# Side-chain mutations in a minibinder against subtilisin inhibitor 1

The target was subtilisin inhibitor 1 from Pentapetalae.

Target sequence: MAEEDSKQNAISNDQPQQPLPTLPGYRYGGGGSGERKTWPELVGLTSEEAERRIKEEIPGVNVHVIPPDYFVTMDFRTDRVRIFTDSSGKVSRAPMIG

Starting binder sequence: QLLESLKGYSLAEKERIMLVKAIEIRELAEKYGLSQNVREKIEEMIEQLRQGGPSEEELENMIINFEKIVEIVEKAKAKQQ

In silico complex, binder last:
Amino acid sequence: MAEEDSKQNAISNDQPQQPLPTLPGYRYGGGGSGERKTWPELVGLTSEEAERRIKEEIPGVNVHVIPPDYFVTMDFRTDRVRIFTDSSGKVSRAPMIG
Amino acid sequence: QLLESLKGYSLAEKERIMLVKAIEIRELAEKYGLSQNVREKIEEMIEQLRQGGPSEEELENMIINFEKIVEIVEKAKAKQQ
């Protein structure tokens, strides 16, 4: 199926070329299927600072910043962290793998 | 946060709770004249919940989108004050 992958709602897609040595955050944070890596300590920081810290911890992870008026897609990705921001550009909920 | 308050519920319970909430927010979206984009998102949410079967992760993303809709409703309510 070589159909266009829609980019509606401006969620950037970034396909990993190969698996990371350890699945980022999903296995890193919990070791079981029910645990996901989260970053509650980043709430209130700017999205720029939060992204910097996440990429420092997990080099190569895909970070997507989600503004307040933007909805997210229903998919789950082990190589992605979404950073939700408020209207002032501050992280509004704990980032997490997915 | 709604996502956190639902962590103790089973998937089926979360689906039932979210269906009720989605129907309620649909009424508020009409009352406060929210955009068609928002209303369509609510209808998609209701349809998915009625069909059943979202995974835990899909439901979490749905709850996140629902919380965004609540914020939009609250802003619209405040402007009518």

All structures and all changes in binding were predicted computationally, and none was confirmed by measurement.

## Phenylalanine in place of Lys41

In a word, the prediction for phenylalanine in place of Lys41 was worse, and by a wide margin. This lysine, in the binder's third helix, had rested against target Phe71. The variant could not be placed on the target with confidence, so its contacts are unknown. A rigid ring may have been harder to accommodate than a flexible chain.

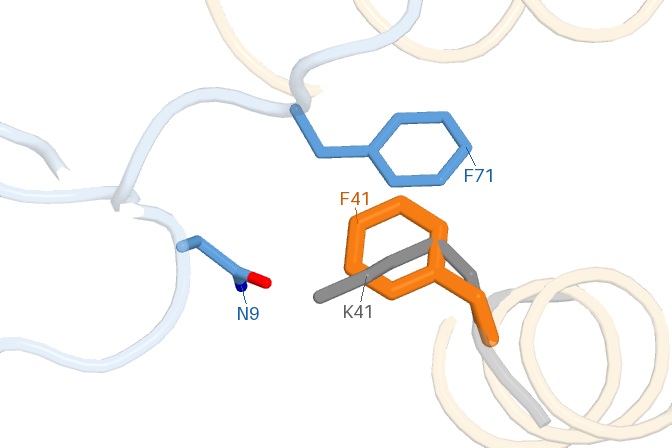
Phenylalanine in place of Lys41, overlaid on the earlier pose near target Asn9 and Phe71, with the old side chain gray, the new one orange and target residues blue. In every panel, a dashed line is a polar contact in that particular model; the text goes by what most predictions agree on, which may be fewer bonds.

## Arginine in place of Asn37

The variant with arginine in place of Asn37 was predicted to bind more strongly than the starting design. The asparagine, also in the third helix, had only grazed target Phe71, whereas arginine formed a hydrogen bond to the backbone of target Gln8. Its long reach and hydrogen-donating tip probably helped. This variant became the current lead.

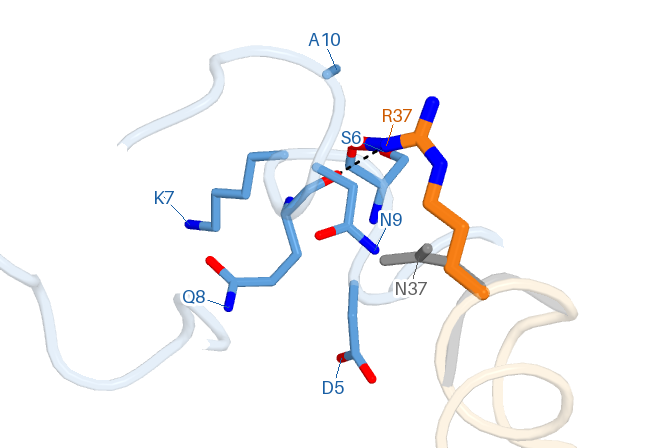
Arginine in place of Asn37, with target Asp5 through Ala10.

## Arginine in place of Glu67

With arginine in place of Glu67, the binder was expected to bind far less avidly. The glutamate, in the fourth helix, had formed a salt bridge with target Arg93, and the mutation replaced that attraction with neighboring positive charges. The pose shifted, and new packing of binder Met62 on target Met74 and binder Ile64 on target Val72 evidently did not compensate.

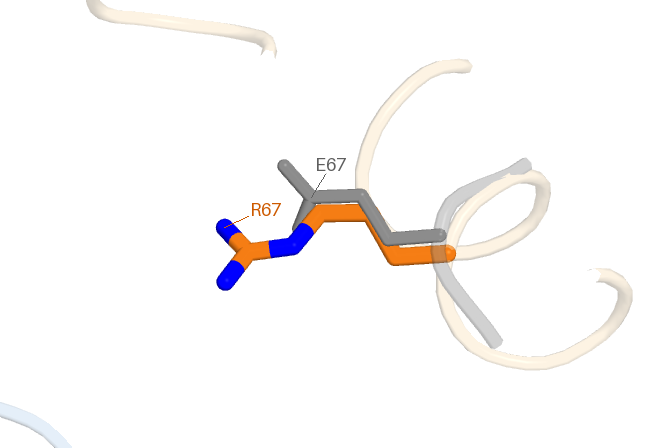
Arginine in place of Glu67, with no target residue near enough to be drawn.

## Leucine in place of Glu67

The predicted verdict on leucine in place of Glu67 was much worse. Leucine made no lasting contact with the target, although binder Met62 again settled against target Met74. Since leucine is uncharged, repulsion could not account for this result, which pointed to the loss of the salt bridge with target Arg93 itself.

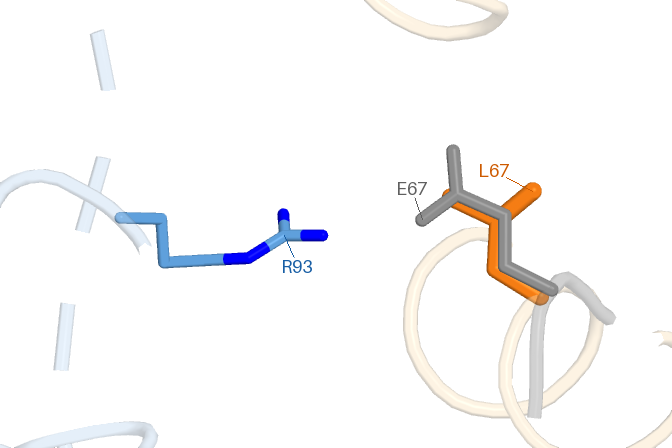
Leucine in place of Glu67, with target Arg93.

## Alanine in place of Glu58

The variant with alanine in place of Glu58 bound more strongly than the current lead in the prediction. The fourth-helix glutamate had lain against target Met74, which alanine scarcely reached, but binder Asn61 gained a hydrogen bond to the backbone of target Thr73. Removing a charge from beside a nonpolar side chain may have let the helix sit more favorably. The mutation joined Arg37 in the current lead.

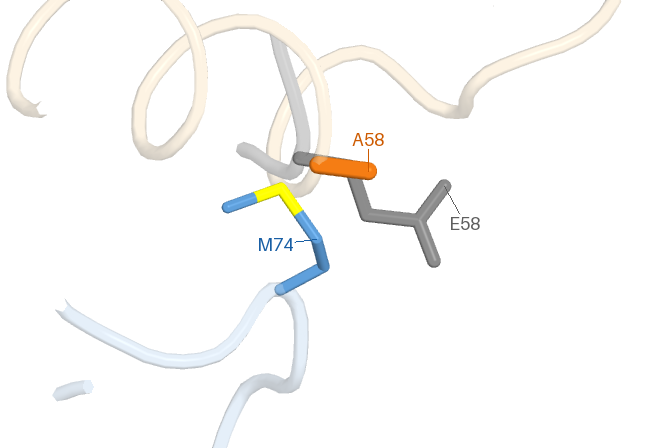
Alanine in place of Glu58, with target Met74.

## Aspartate in place of Arg37

With aspartate in place of Arg37, the modelled binder held the target less avidly. In the current lead, the arginine made a hydrogen bond to the backbone of target Glu4 and lay against target Gln8. Aspartate kept no stable contact, plausibly because it is short and cannot donate a hydrogen bond to a backbone carbonyl.

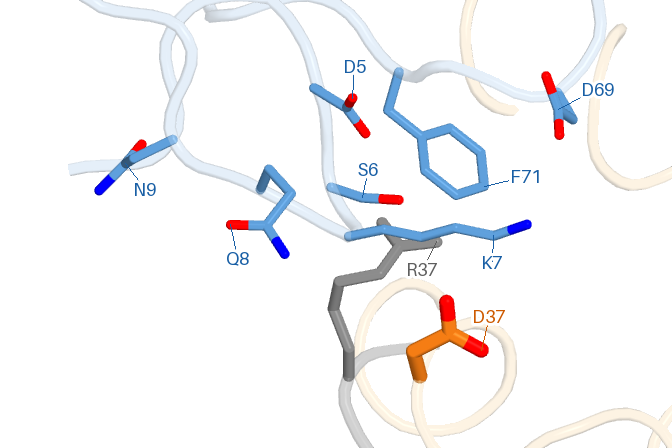
Aspartate in place of Arg37, with target Asp5 through Asn9, Asp69 and Phe71.

## Lysine in place of Ser35

Lysine in place of Ser35 was best summed up as neutral in its predicted effect. The serine, in a binder loop, had only brushed target Asp5. The pose shifted, and lysine found no consistent partner despite a charge complementary to that aspartate. Serine was retained.

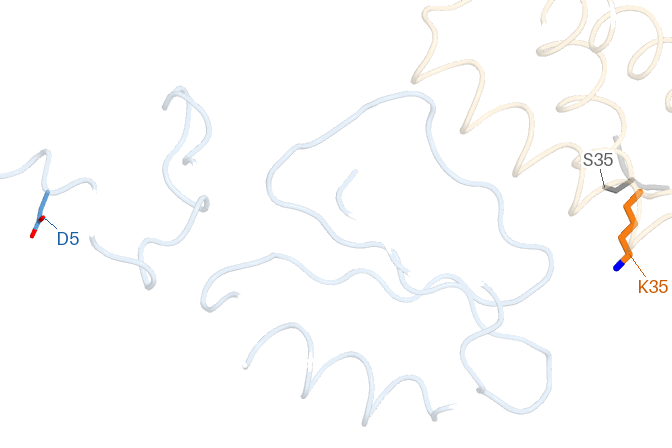
Lysine in place of Ser35, with target Asp5.

## Threonine in place of Arg37

The variant with threonine in place of Arg37 was computed to bind less strongly than the current lead. The contacts with target Glu4 and Gln8 disappeared without replacement, and the pose moved. Asparagine, aspartate and threonine had now all fared worse than arginine, suggesting that this position needed length, perhaps together with positive charge.

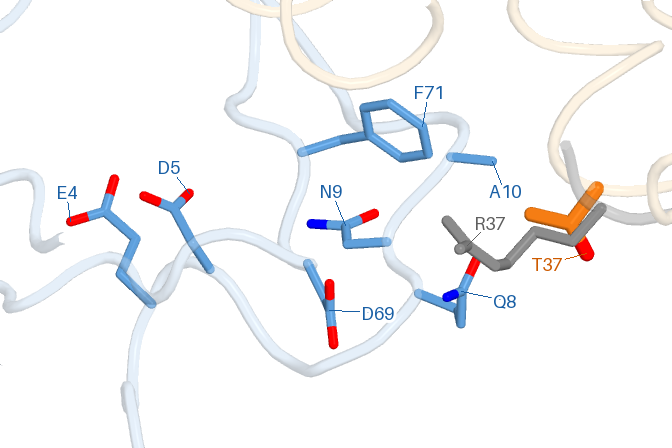
Threonine in place of Arg37, with target Glu4, Asp5, Gln8, Asn9, Ala10, Asp69 and Phe71.

## Serine in place of Glu67

With serine in place of Glu67, far less avid binding was predicted. The salt bridge to target Arg93 was lost, and serine did not engage the target steadily. Polarity alone was apparently no substitute for the reach and negative charge of glutamate.

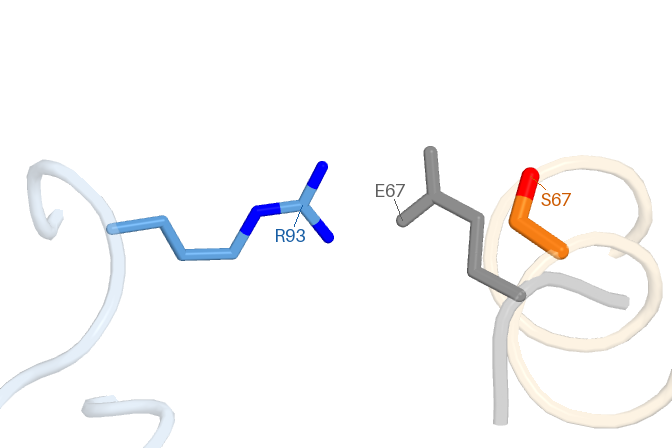
Serine in place of Glu67, with target Arg93.

## Glutamate in place of Gln1

For glutamate in place of Gln1, the prediction was, in a word, worse. The glutamine at the binder's N-terminus had formed a hydrogen bond with target Arg93, but glutamate made only glancing contact. An acid might have been expected to attract the arginine, and the contacts did not explain why no salt bridge formed.

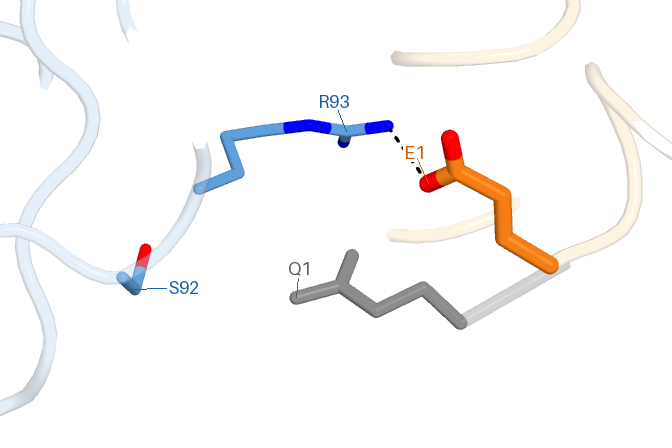
Glutamate in place of Gln1, with target Ser92 and Arg93.

## Arginine in place of Lys68

The variant with arginine in place of Lys68 was predicted to bind less strongly than the current lead. This fourth-helix lysine made hydrogen bonds to the backbone of target Pro67, Pro68 and Tyr70, and nestled against target Tyr70, Phe71 and Phe84. Arginine lost the bond to Pro68 and the packing on Tyr70 while keeping the rest. Its broad, flat tip probably suited this loop less well than a compact ammonium group.

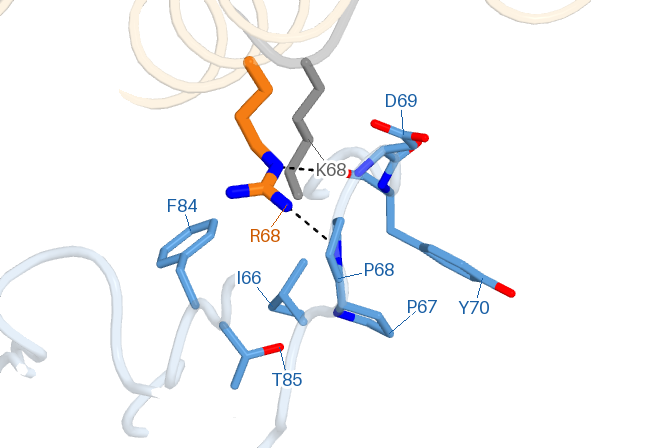
Arginine in place of Lys68, with target Ile66 through Tyr70, Phe84 and Thr85.

## Asparagine in place of Leu3

With asparagine in place of Leu3, the binder was expected to bind much as before. The leucine, in the first helix, had been at the fringe of target Arg93, and asparagine made no regular contact. So marginal an interaction seemed to contribute little, and the current lead was unchanged.

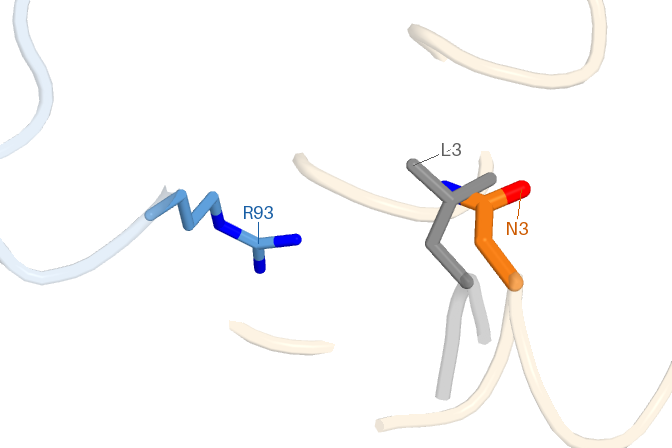
Asparagine in place of Leu3, with target Arg93.

## Tyrosine in place of Ser35

Tyrosine in place of Ser35 came out far worse in the prediction. The faint contact with target Asp5 vanished, tyrosine gained no firm partner, and the pose shifted. Lysine had done the same at no evident cost, so the contacts did not explain the difference. The binder loop may have accommodated a bulky ring poorly.

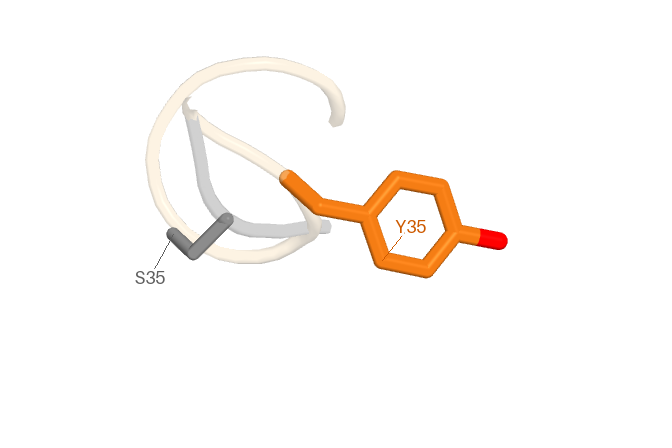
Tyrosine in place of Ser35, with no target residue near enough to be drawn.

## Lysine in place of Asn65

The variant with lysine in place of Asn65 was computed to bind far less strongly than the current lead. The asparagine, in the fourth helix, had lain against target Phe71 and made a hydrogen bond to the backbone of target Val72. No reliable arrangement of the complex emerged for the variant. A long, charged chain probably could not reproduce the close fit of the short amide.

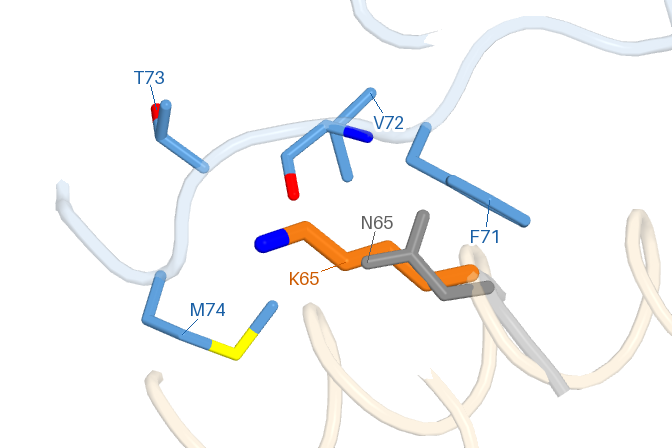
Lysine in place of Asn65, overlaid on the earlier pose near target Phe71 through Met74.

## Histidine in place of Lys68

With histidine in place of Lys68, the modelled binder bound much less avidly. Histidine touched target Asp69, Phe71 and Phe84 and kept the backbone hydrogen bond to target Tyr70, but lost those to Pro67 and Pro68, along with the packing on Tyr70. The order of lysine, arginine and histidine suggested that binding depended on how fully this residue engaged the target loop's backbone.

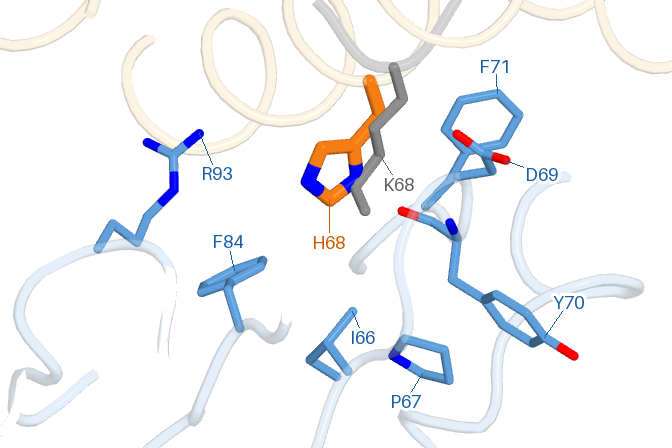
Histidine in place of Lys68, with target Ile66, Pro67, Asp69, Tyr70, Phe71, Phe84 and Arg93.

## Tyrosine in place of Glu57

In a word, tyrosine in place of Glu57 was predicted to be better. The fourth-helix glutamate had rested on target Phe76. In a shifted pose, tyrosine kept that contact and also lay against target Arg36. An aromatic ring can pair favorably with both phenylalanine and arginine, which may explain the gain. The mutation entered the current lead alongside Arg37 and Ala58.

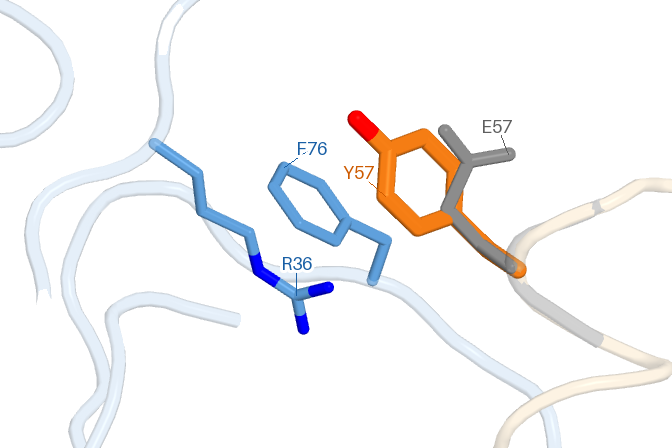
Tyrosine in place of Glu57, with target Arg36 and Phe76.

## Alanine in place of Ile69

The variant with alanine in place of Ile69 was predicted to bind less strongly than the current lead. Like isoleucine, alanine at this fourth-helix position contacted target Phe71, which binder Val38 now also reached. Binder Tyr57 gained packing on target Asp75 and a hydrogen bond to target Arg82. Binder Asn61, however, lost its hydrogen bonds to Arg82 and to the backbone of target Thr73 and Asp75. Isoleucine's bulk may have helped to position the helix for those bonds.

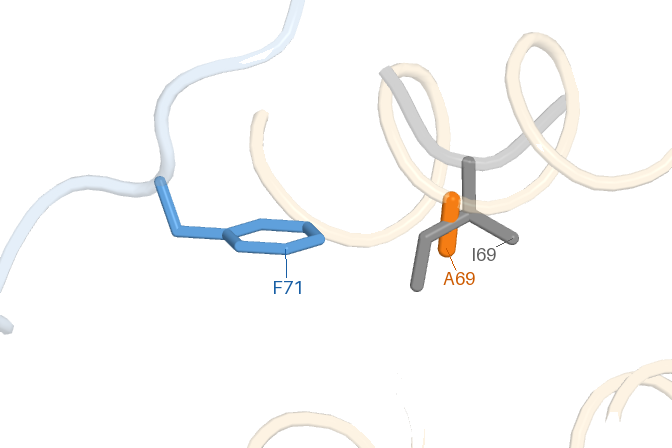
Alanine in place of Ile69, with target Phe71.

## Methionine in place of Glu67

With methionine in place of Glu67, the binder was expected to bind far less avidly. Methionine is long and flexible, yet it kept no contact with target Arg93 or any other target residue. As with the other mutations here, losing the negative charge was the likely cause.

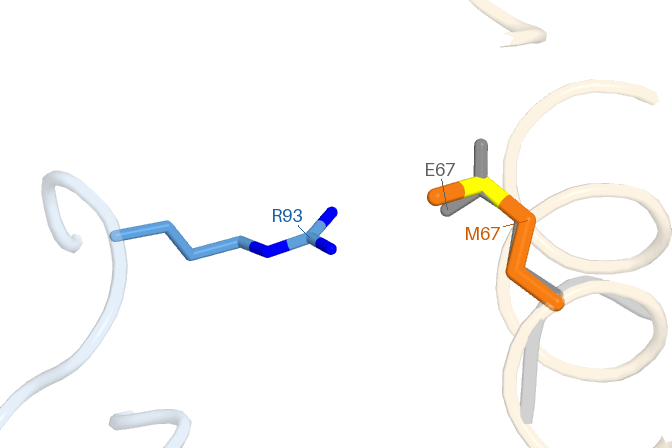
Methionine in place of Glu67, with target Arg93.

## The resulting design and the preferences of the target

The best design carried arginine in place of Asn37, tyrosine in place of Glu57 and alanine in place of Glu58. It was predicted to bind far better than the starting design, with a confidently modelled interface.

Final binder sequence: QLLESLKGYSLAEKERIMLVKAIEIRELAEKYGLSQRVREKIEEMIEQLRQGGPSEYALENMIINFEKIVEIVEKAKAKQQ

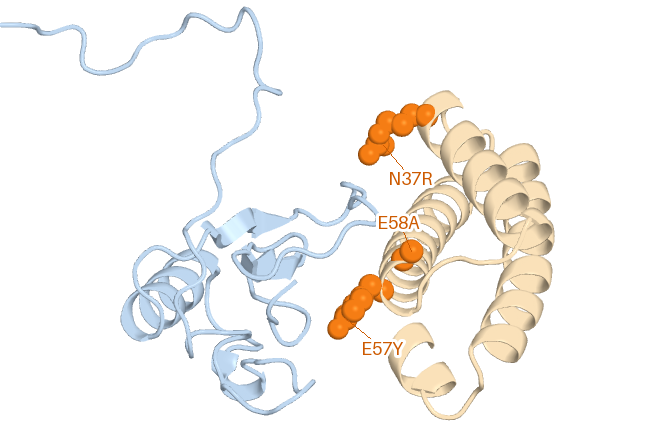
The whole final complex, with the target pale blue, the binder pale orange and the side chains that differ from the start as orange spheres.

The predictions favored an interface carried mainly by the binder's fourth helix. They called for glutamate at position 67 to pair with target Arg93, lysine at 68 to bond to the backbone from target Pro67 to Tyr70, and a short amide at 65 to meet the backbone of target Val72. Around target Phe71, they preferred bulky isoleucine at binder position 69 and flexible lysine at 41.

Binder Asn61 was never mutated, but its hydrogen bonds to target Thr73, Asp75 and Arg82 appeared worth preserving. Also untested were the salt bridges from binder Glu60 to target Arg36 and binder Lys75 to target Asp69, and the packing of binder Ile64 on target Phe84 and Arg93 and binder Ile72 on Asp69.

Predicted gains came from an aromatic ring at binder position 57, against target Arg36 and Phe76, a small uncharged residue at 58, near target Met74, and long, positive arginine at 37. That arginine's partners varied between models, and in the final complex it bonded to the backbone of target Asp69 and rested on Phe71.

The predictions weighed most heavily against neutral or positive residues at binder position 67, lysine at 65, and the rings tried at 35, 41 and 68. Smaller penalties followed short side chains at 37 and 69, arginine at 68 and glutamate at 1.